Side-chain swaps in a minibinder for a DsrE/DsrF-like protein

Our starting design is a helical, 64-residue minibinder, modelled against a DsrE/DsrF-like family protein from Campylobacterota.

Target sequence: MKRVLLSMAVAGALVLPLSAQEVKGLNVLITSGDTQTQMMGMVLSTSALKDHSKVVNITLCGPAGNLALKEFESGSVKRGDGQSVNPKSALQGLMKAGASVQVCPLFLPTAGKDASALVEGVSVAKPPMVAKGLVDPAFQNISF

Starting binder: SLEGLSPEEQKEMRVRLLNLQNRMKMAKEGGGSPEEFRKIIAQAVKENDIDEEEFMEQFRKYIQ

In silico complex, binder last:
Amino acid sequence: MKRVLLSMAVAGALVLPLSAQEVKGLNVLITSGDTQTQMMGMVLSTSALKDHSKVVNITLCGPAGNLALKEFESGSVKRGDGQSVNPKSALQGLMKAGASVQVCPLFLPTAGKDASALVEGVSVAKPPMVAKGLVDPAFQNISF
Amino acid sequence: SLEGLSPEEQKEMRVRLLNLQNRMKMAKEGGGSPEEFRKIIAQAVKENDIDEEEFMEQFRKYIQ
Repeated sequence: MKRVLLSMAVAGALVLPLSAQEVKGLNVLITSGDTQTQMMGMVLSTSALKDHSKVVNITLCGPAGNLALKEFESGSVKRGDGQSVNPKSALQGLMKAGASVQVCPLFLPTAGKDASALVEGVSVAKPPMVAKGLVDPAFQNISF
Repeated sequence: SLEGLSPEEQKEMRVRLLNLQNRMKMAKEGGGSPEEFRKIIAQAVKENDIDEEEFMEQFRKYIQ
């Protein structure tokens, strides 16, 4: 108790006031139509949720919006163990785990579809609400 | 409510509730209809085989 610990008490007092807010979750923007890139977004989202106990918000824009369509069949990629995985199945697993999933508001009109074409549980993103999440210091942002 | 679950199962349920709380908050703040909110709860109850009353009790604890 009396070795060289006195200087650490002073250093501890200097650190406390500047701690960043605890990160609550991850905002994931997926725009790529590339299956491997989409799957990486799903893998990292799954790890944030399962391994780090974080909230996950997924926004699908551009070609990635197709993952939100009921009748869209995504491609697959092989894992190192030879198993095939696909981003749509991973997305559905994330939704089942509670992750929020939205499509960008330009996706449906550009695709010539309406909201009835979306997988149940997917909503249309509202730009002010997405932007509010992106500037929230409790969230980290990543895009694919 | 979490009794009889392994530590890993308890962690998984807690993370699921945190994410569902986030989805309900987003729906409420985004001007979502009562129907949207009800669908989120109904899906959670169905997907997890959780009693609705038990789910609402856990949810109230998280939003306090």

The binder's first helix makes most of the contact. Its Val15 rests on target Leu49 and Ser53, its Asn19 and Asn22 form hydrogen bonds along target Lys54 to Asn57, and its Glu29 pairs with target Lys132. From the second helix, Glu47 leans on target Lys96. All structures and outcomes here are computed, and none is confirmed by experiment. Every swap is in the binder, and each design is compared with the best design so far.

1. Does p.Asn19Tyr improve recognition of the target? No, predicted recognition worsens sharply. In the first helix, Asn19 hydrogen-bonds to the backbone of target Lys54 and Val56, whereas the tyrosine design cannot be placed reliably. A large ring probably cannot fit where the small amide does.

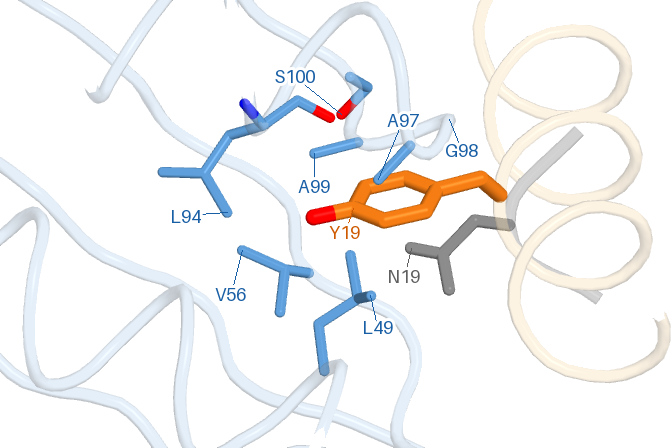
The p.Asn19Tyr swap, with the old side chain gray, the new one orange, and target residues including Val56 and Gly98 blue. The close-ups each come from a single predicted structure, whose polar contacts are dashed; some don't hold up in repeat predictions, and the text doesn't count them.

2. What do p.Ile40Gln and p.Gln43Pro do to complex formation? It is predicted to be strongly favoured. Both second-helix positions have little contact beforehand. Now Gln40 meets target Ser123, and Pro43 nestles against target Met95, Lys96, Glu120 and Gly121. Binder Ala42 and Asn48 also gain contacts. Proline's compact ring may let the helix settle closer, though neither swap can take sole credit. We carry both forward.

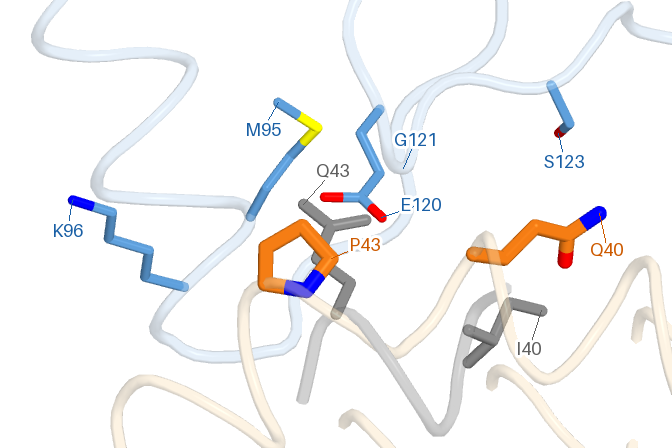
The p.Ile40Gln and p.Gln43Pro swaps with target Met95, Lys96, Glu120, Gly121 and Ser123.

3. Does the design with p.Lys11Asn and p.Glu47Trp enhance binding? No, it greatly reduces predicted binding. In the first helix, Asn11 hydrogen-bonds to target Ser53, which lysine only grazes. Trp47, like glutamate, lies against target Lys96. Losing a negative charge beside that lysine may hurt, but the contacts do not explain so large a fall.

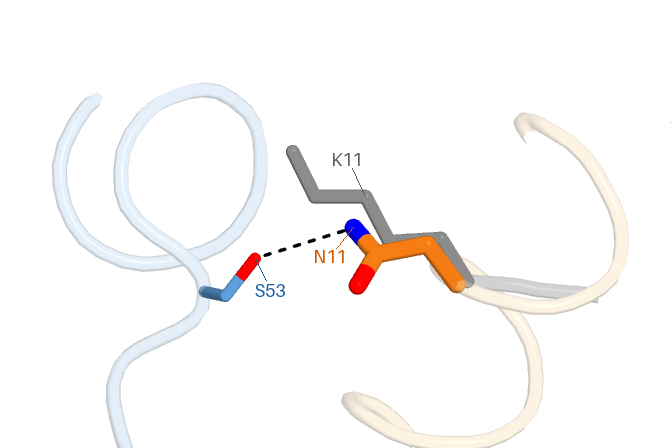
The p.Lys11Asn swap with target Ser53.

4. Is there any binding benefit from p.Leu20Ile and p.Asn22Leu? None; they are a severe predicted liability, and no dependable arrangement emerges. Leu20 only brushes target Gly98, while Asn22 rests on target Val55 and hydrogen-bonds to target Asn57. Leucine's side chain cannot make that bond, a plausible cause, although either swap could be responsible.

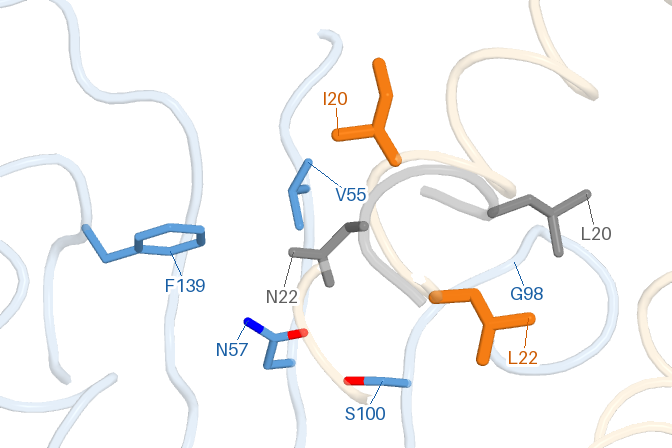
The p.Leu20Ile and p.Asn22Leu swaps with target Val55, Asn57 and Gly98.

5. Is p.Arg23Gln likely to gain or lose affinity? A large gain is predicted. In the first helix, Gln23 keeps arginine's contact with target Ser100 and adds hydrogen bonds to the backbone of target Gly98 and Ala99. Elsewhere, binder Asn19 reaches target Leu49, binder Met26 meets target Asn57, and binder Lys39 bonds backbone to backbone with target Gly121. Removing the long, charged arginine may let both helices sit more snugly. We keep this swap.

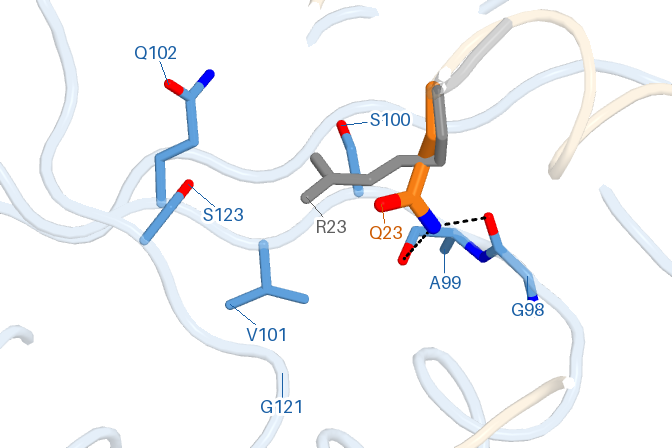
The p.Arg23Gln swap with target Gly98, Ala99 and Ser100.

6. Do p.Gly30Met and p.Gln40His confer better recognition? No, modelled recognition worsens. Met30 retains glycine's backbone hydrogen bond to target Lys126 and adds packing against target Lys126 and Met129, while His40 stays on target Ser123. However, binder Met26 leaves target Asn57, so added bulk at either site may disturb the fit.

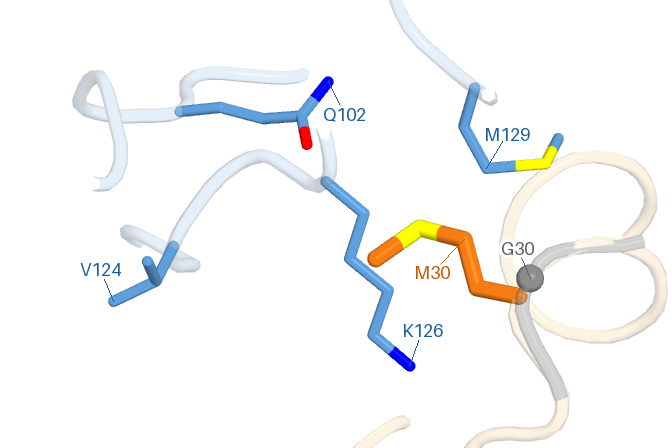
The p.Gly30Met swap with target Lys126 and Met129.

7. How does p.Gln40Phe affect complex formation? It is predicted to be disfavoured. Phenylalanine touches target Val122 as well as Ser123, but binder Asn19, Met26 and Pro43 lose their respective contacts with target Leu49, Asn57 and Glu120. The ring seems to gain local packing at the expense of the wider interface.

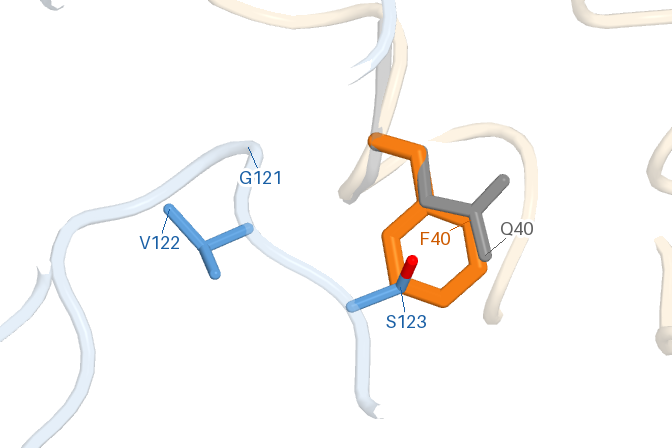
The p.Gln40Phe swap with target Val122 and Ser123.

8. Does combining p.Pro43Gln and p.Ala44Val enhance binding? No, predicted binding drops steeply. Pro43 and Ala44 both sit against target Lys96, and with their replacements the binder finds no convincing placement. This stretch of the second helix may need compact residues, though we cannot separate the two effects.

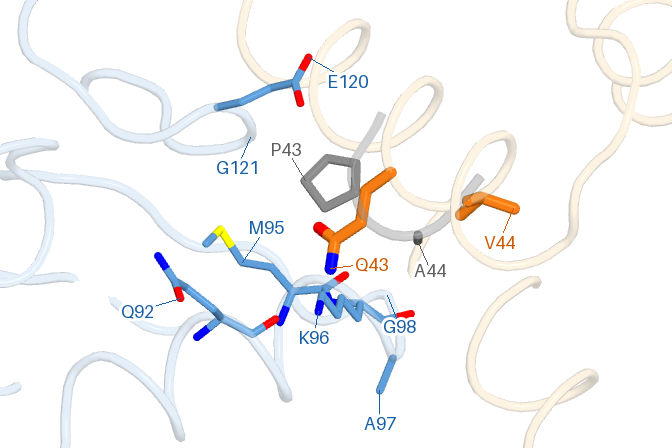
The p.Pro43Gln and p.Ala44Val swaps with target Met95, Lys96 and Glu120.

9. Does any binding benefit come from p.Leu20Ser and p.Asn22Ile? None; the predicted cost is heavy, and the binder's position becomes uncertain. In the best design so far, Leu20 rests on target Gly98 and Asn22 bonds to target Asn57. Again a hydrocarbon replaces the amide, which suggests that bond matters, but again position 20 changes too.

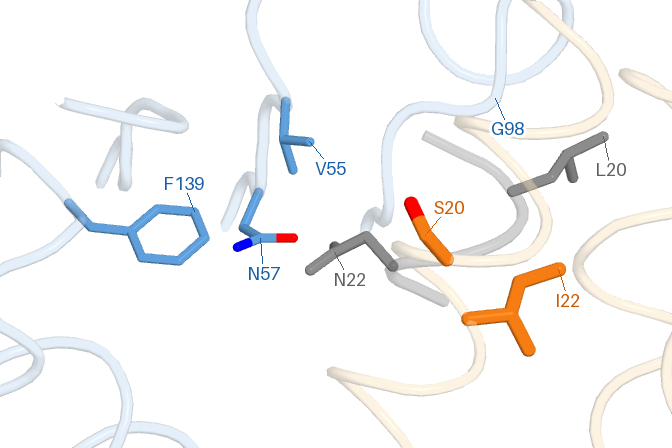
The p.Leu20Ser and p.Asn22Ile swaps with target Val55, Asn57 and Gly98.

10. Should we expect p.Ala42Glu to gain or lose affinity? We should expect a loss. Both side chains touch target Glu120 from the second helix, but glutamate brings a like charge close to it, making repulsion a likely cause. Binder Asn19 also loses target Leu49, and binder Leu20 loses target Gly98.

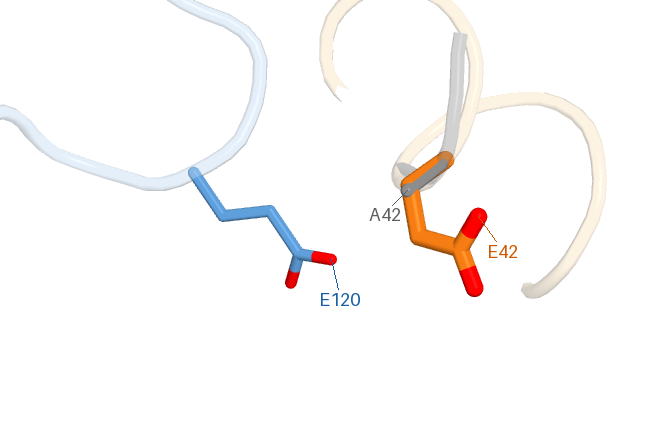
The p.Ala42Glu swap with target Glu120.

11. Does p.Val15Glu improve recognition? No, predicted recognition declines. Glutamate touches target Lys50 and hydrogen-bonds to target Ser53, but gives up valine's contact with target Leu49. That hydrophobic contact is apparently worth more than the new polar ones.

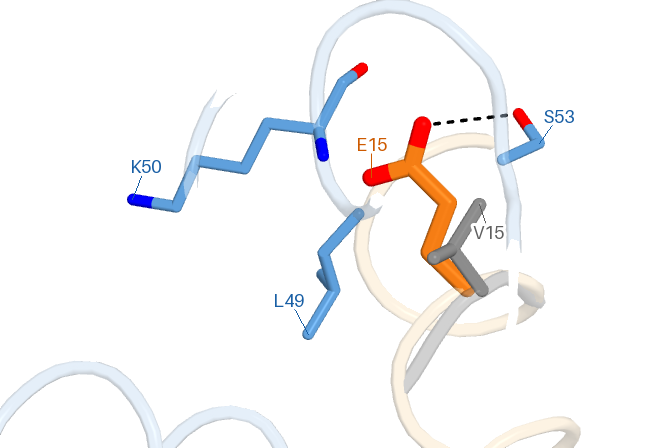
The p.Val15Glu swap with target Leu49, Lys50 and Ser53.

12. What happens to complex formation with p.Met26Ser and p.Ala44Thr? It is predicted to be disfavoured. Met26 spans target Asn57 and Ser100, whereas the short serine only skims target Met129. Thr44 trades alanine's contact with target Lys96 for one with target Gly98 and a hydrogen bond to the backbone of target Met95. The binder shifts, reaching target Leu6 and Val10 while its own Asn19, Leu20 and Gln23 lose contacts. Those first-helix losses may outweigh the gains.

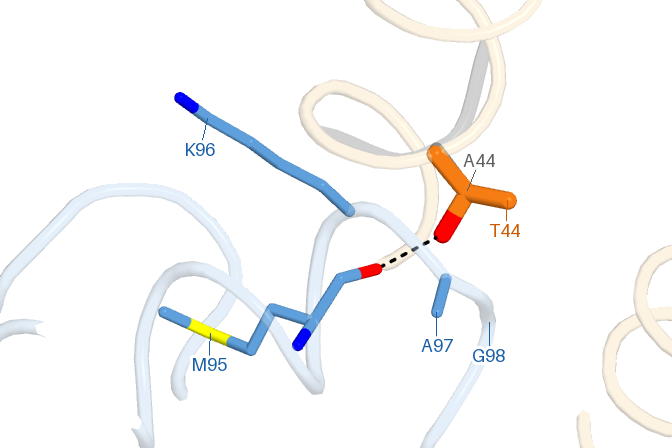
The p.Ala44Thr swap with target Met95, Lys96 and Gly98.

13. Does the design with p.Arg16Val and p.Gly32Asp enhance binding? Yes, it enhances predicted binding. In the first helix, Val16 keeps arginine's contact with target Ala97 without holding a positive charge near target Lys50. In the loop, Asp32 forms a salt bridge with target Lys126, where glycine has no lasting contact. The binder shifts, and its Leu20 leaves target Gly98. Either charge change could explain the gain, and both go forward.

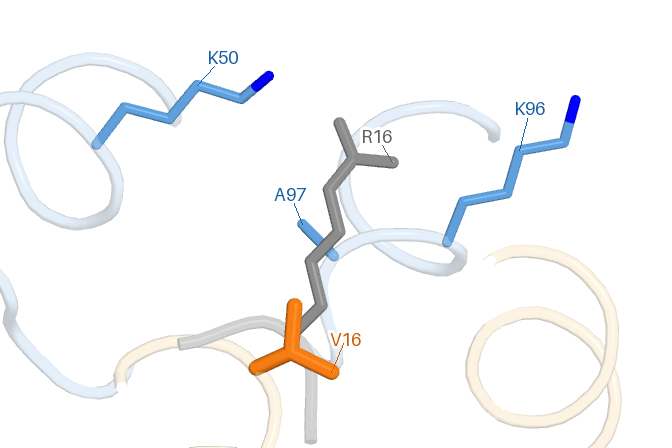
The p.Arg16Val swap with target Lys50 and Ala97.

14. Do p.Met24Leu and p.Glu47Leu offer any binding benefit? None; they are a predicted liability. First-helix position 24 has no steady target partner either way, and Leu47 still lies against target Lys96. A polar residue may suit that lysine better, but the contacts leave the cause open.

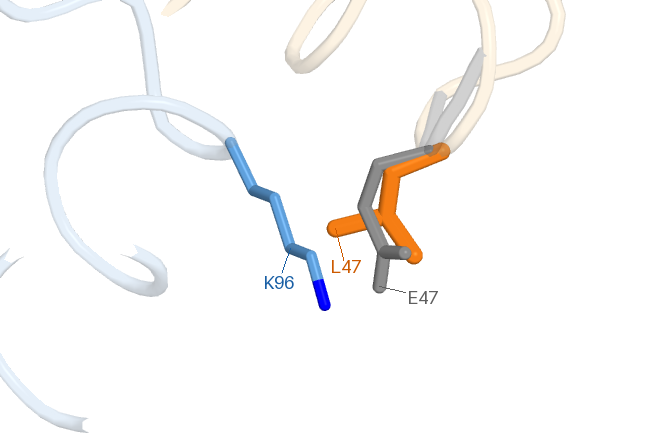
The p.Glu47Leu swap with target Lys96.

15. Is affinity likely to rise or fall with p.Gly4Ala and p.Gln23His? Likely neither; predicted affinity holds. Loop position 4 stays out of the interface, and histidine reproduces glutamine's hydrogen bonds to the backbone of target Gly98 and Ala99. The binder shifts, its Met26 leaving target Asn57 and its Ala44 leaving target Lys96, at no evident net cost. We keep neither swap.

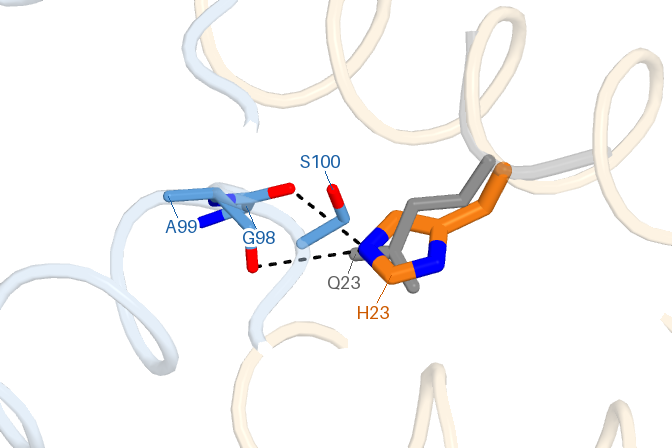
The p.Gln23His swap with target Gly98, Ala99 and Ser100.

16. Do p.Gln23Ile and p.Lys39Gln confer improved recognition? No; predicted recognition is essentially unaffected. Gln39 preserves the backbone bond to target Gly121, which needs no particular side chain. Ile23 still touches target Ser100, although binder Met26 no longer does, and glutamine's hydrogen bonds disappear. The earlier gain at position 23 may therefore owe more to removing arginine than to those bonds. Neither swap is retained.

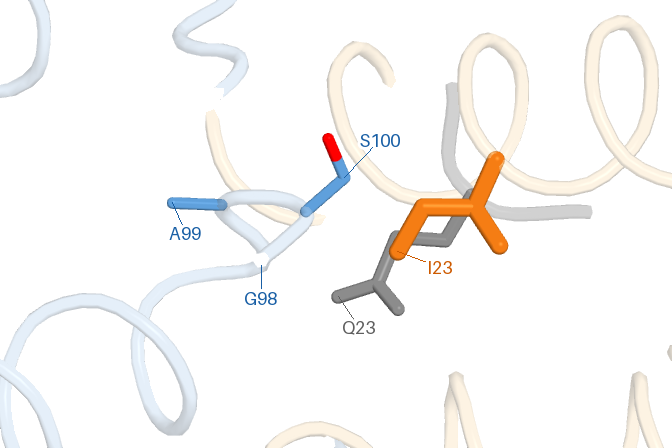
The p.Gln23Ile swap with target Gly98, Ala99 and Ser100.

17. How do p.Gly4Asp and p.Glu47Gln affect complex formation? They are predicted to leave it about the same. Position 4 again has no steady partner, and Gln47 rests on target Lys96 as glutamate does, so a negative charge seems dispensable there. The best design so far stands.

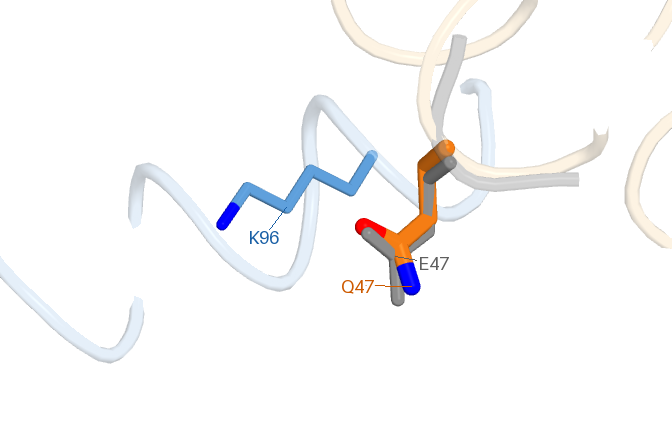
The p.Glu47Gln swap with target Lys96.

18. Is there any binding benefit from p.Lys11Tyr and p.Ile50Ser? None; predicted binding suffers. Tyr11 turns lysine's glancing contacts into hydrogen bonds with target Ser53 and the backbone of target Lys50. Loop residue Ser50 loses isoleucine's faint touch on target Arg3, and binder Lys39 loses its bond to target Gly121. The new bonds may come at a price elsewhere, though either swap could be the cause.

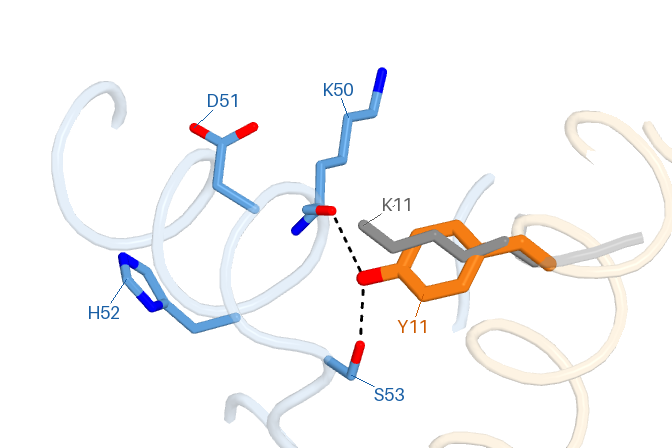
The p.Lys11Tyr swap with target Lys50 and Ser53.

The best design overall is design 13, carrying p.Arg16Val, p.Arg23Gln, p.Gly32Asp, p.Ile40Gln and p.Gln43Pro. It is predicted to bind far better than the start, with a confidently modelled interface.

Final binder: SLEGLSPEEQKEMRVVLLNLQNQMKMAKEGGDSPEEFRKQIAPAVKENDIDEEEFMEQFRKYIQ

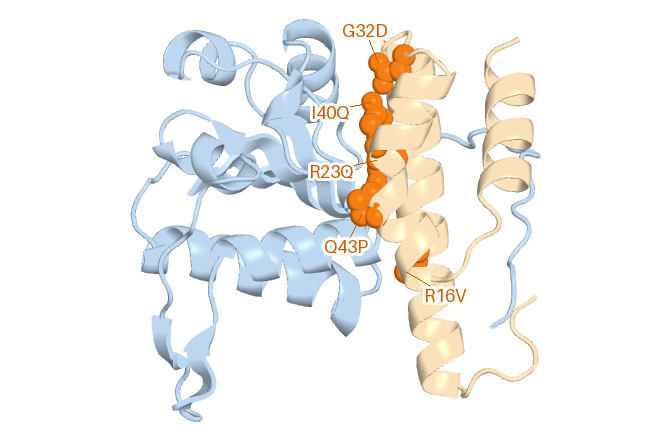
The final complex, with the target pale blue, the binder pale orange, and side chains that differ from the start as orange spheres.

What, then, does this target want? On the binder's first helix, the predictions favour hydrophobic Val15 against target Leu49, a small amide at 19 and probably at 22 for hydrogen bonding along target Lys54 to Asn57, and perhaps a long side chain at 26. At 23 they prefer glutamine to arginine, with histidine and isoleucine apparently tolerated. On the second helix they favour Gln40, compact residues at 42 to 44, including Pro43, and glutamate or glutamine at 47. They also favour neutral Val16 together with acidic Asp32, which faces target Lys126. Many of these preferences rest on paired swaps.

The predictions argue against aromatic rings at binder positions 19 and 40, glutamate at 15 and 42, and added local contacts that cost the fit elsewhere.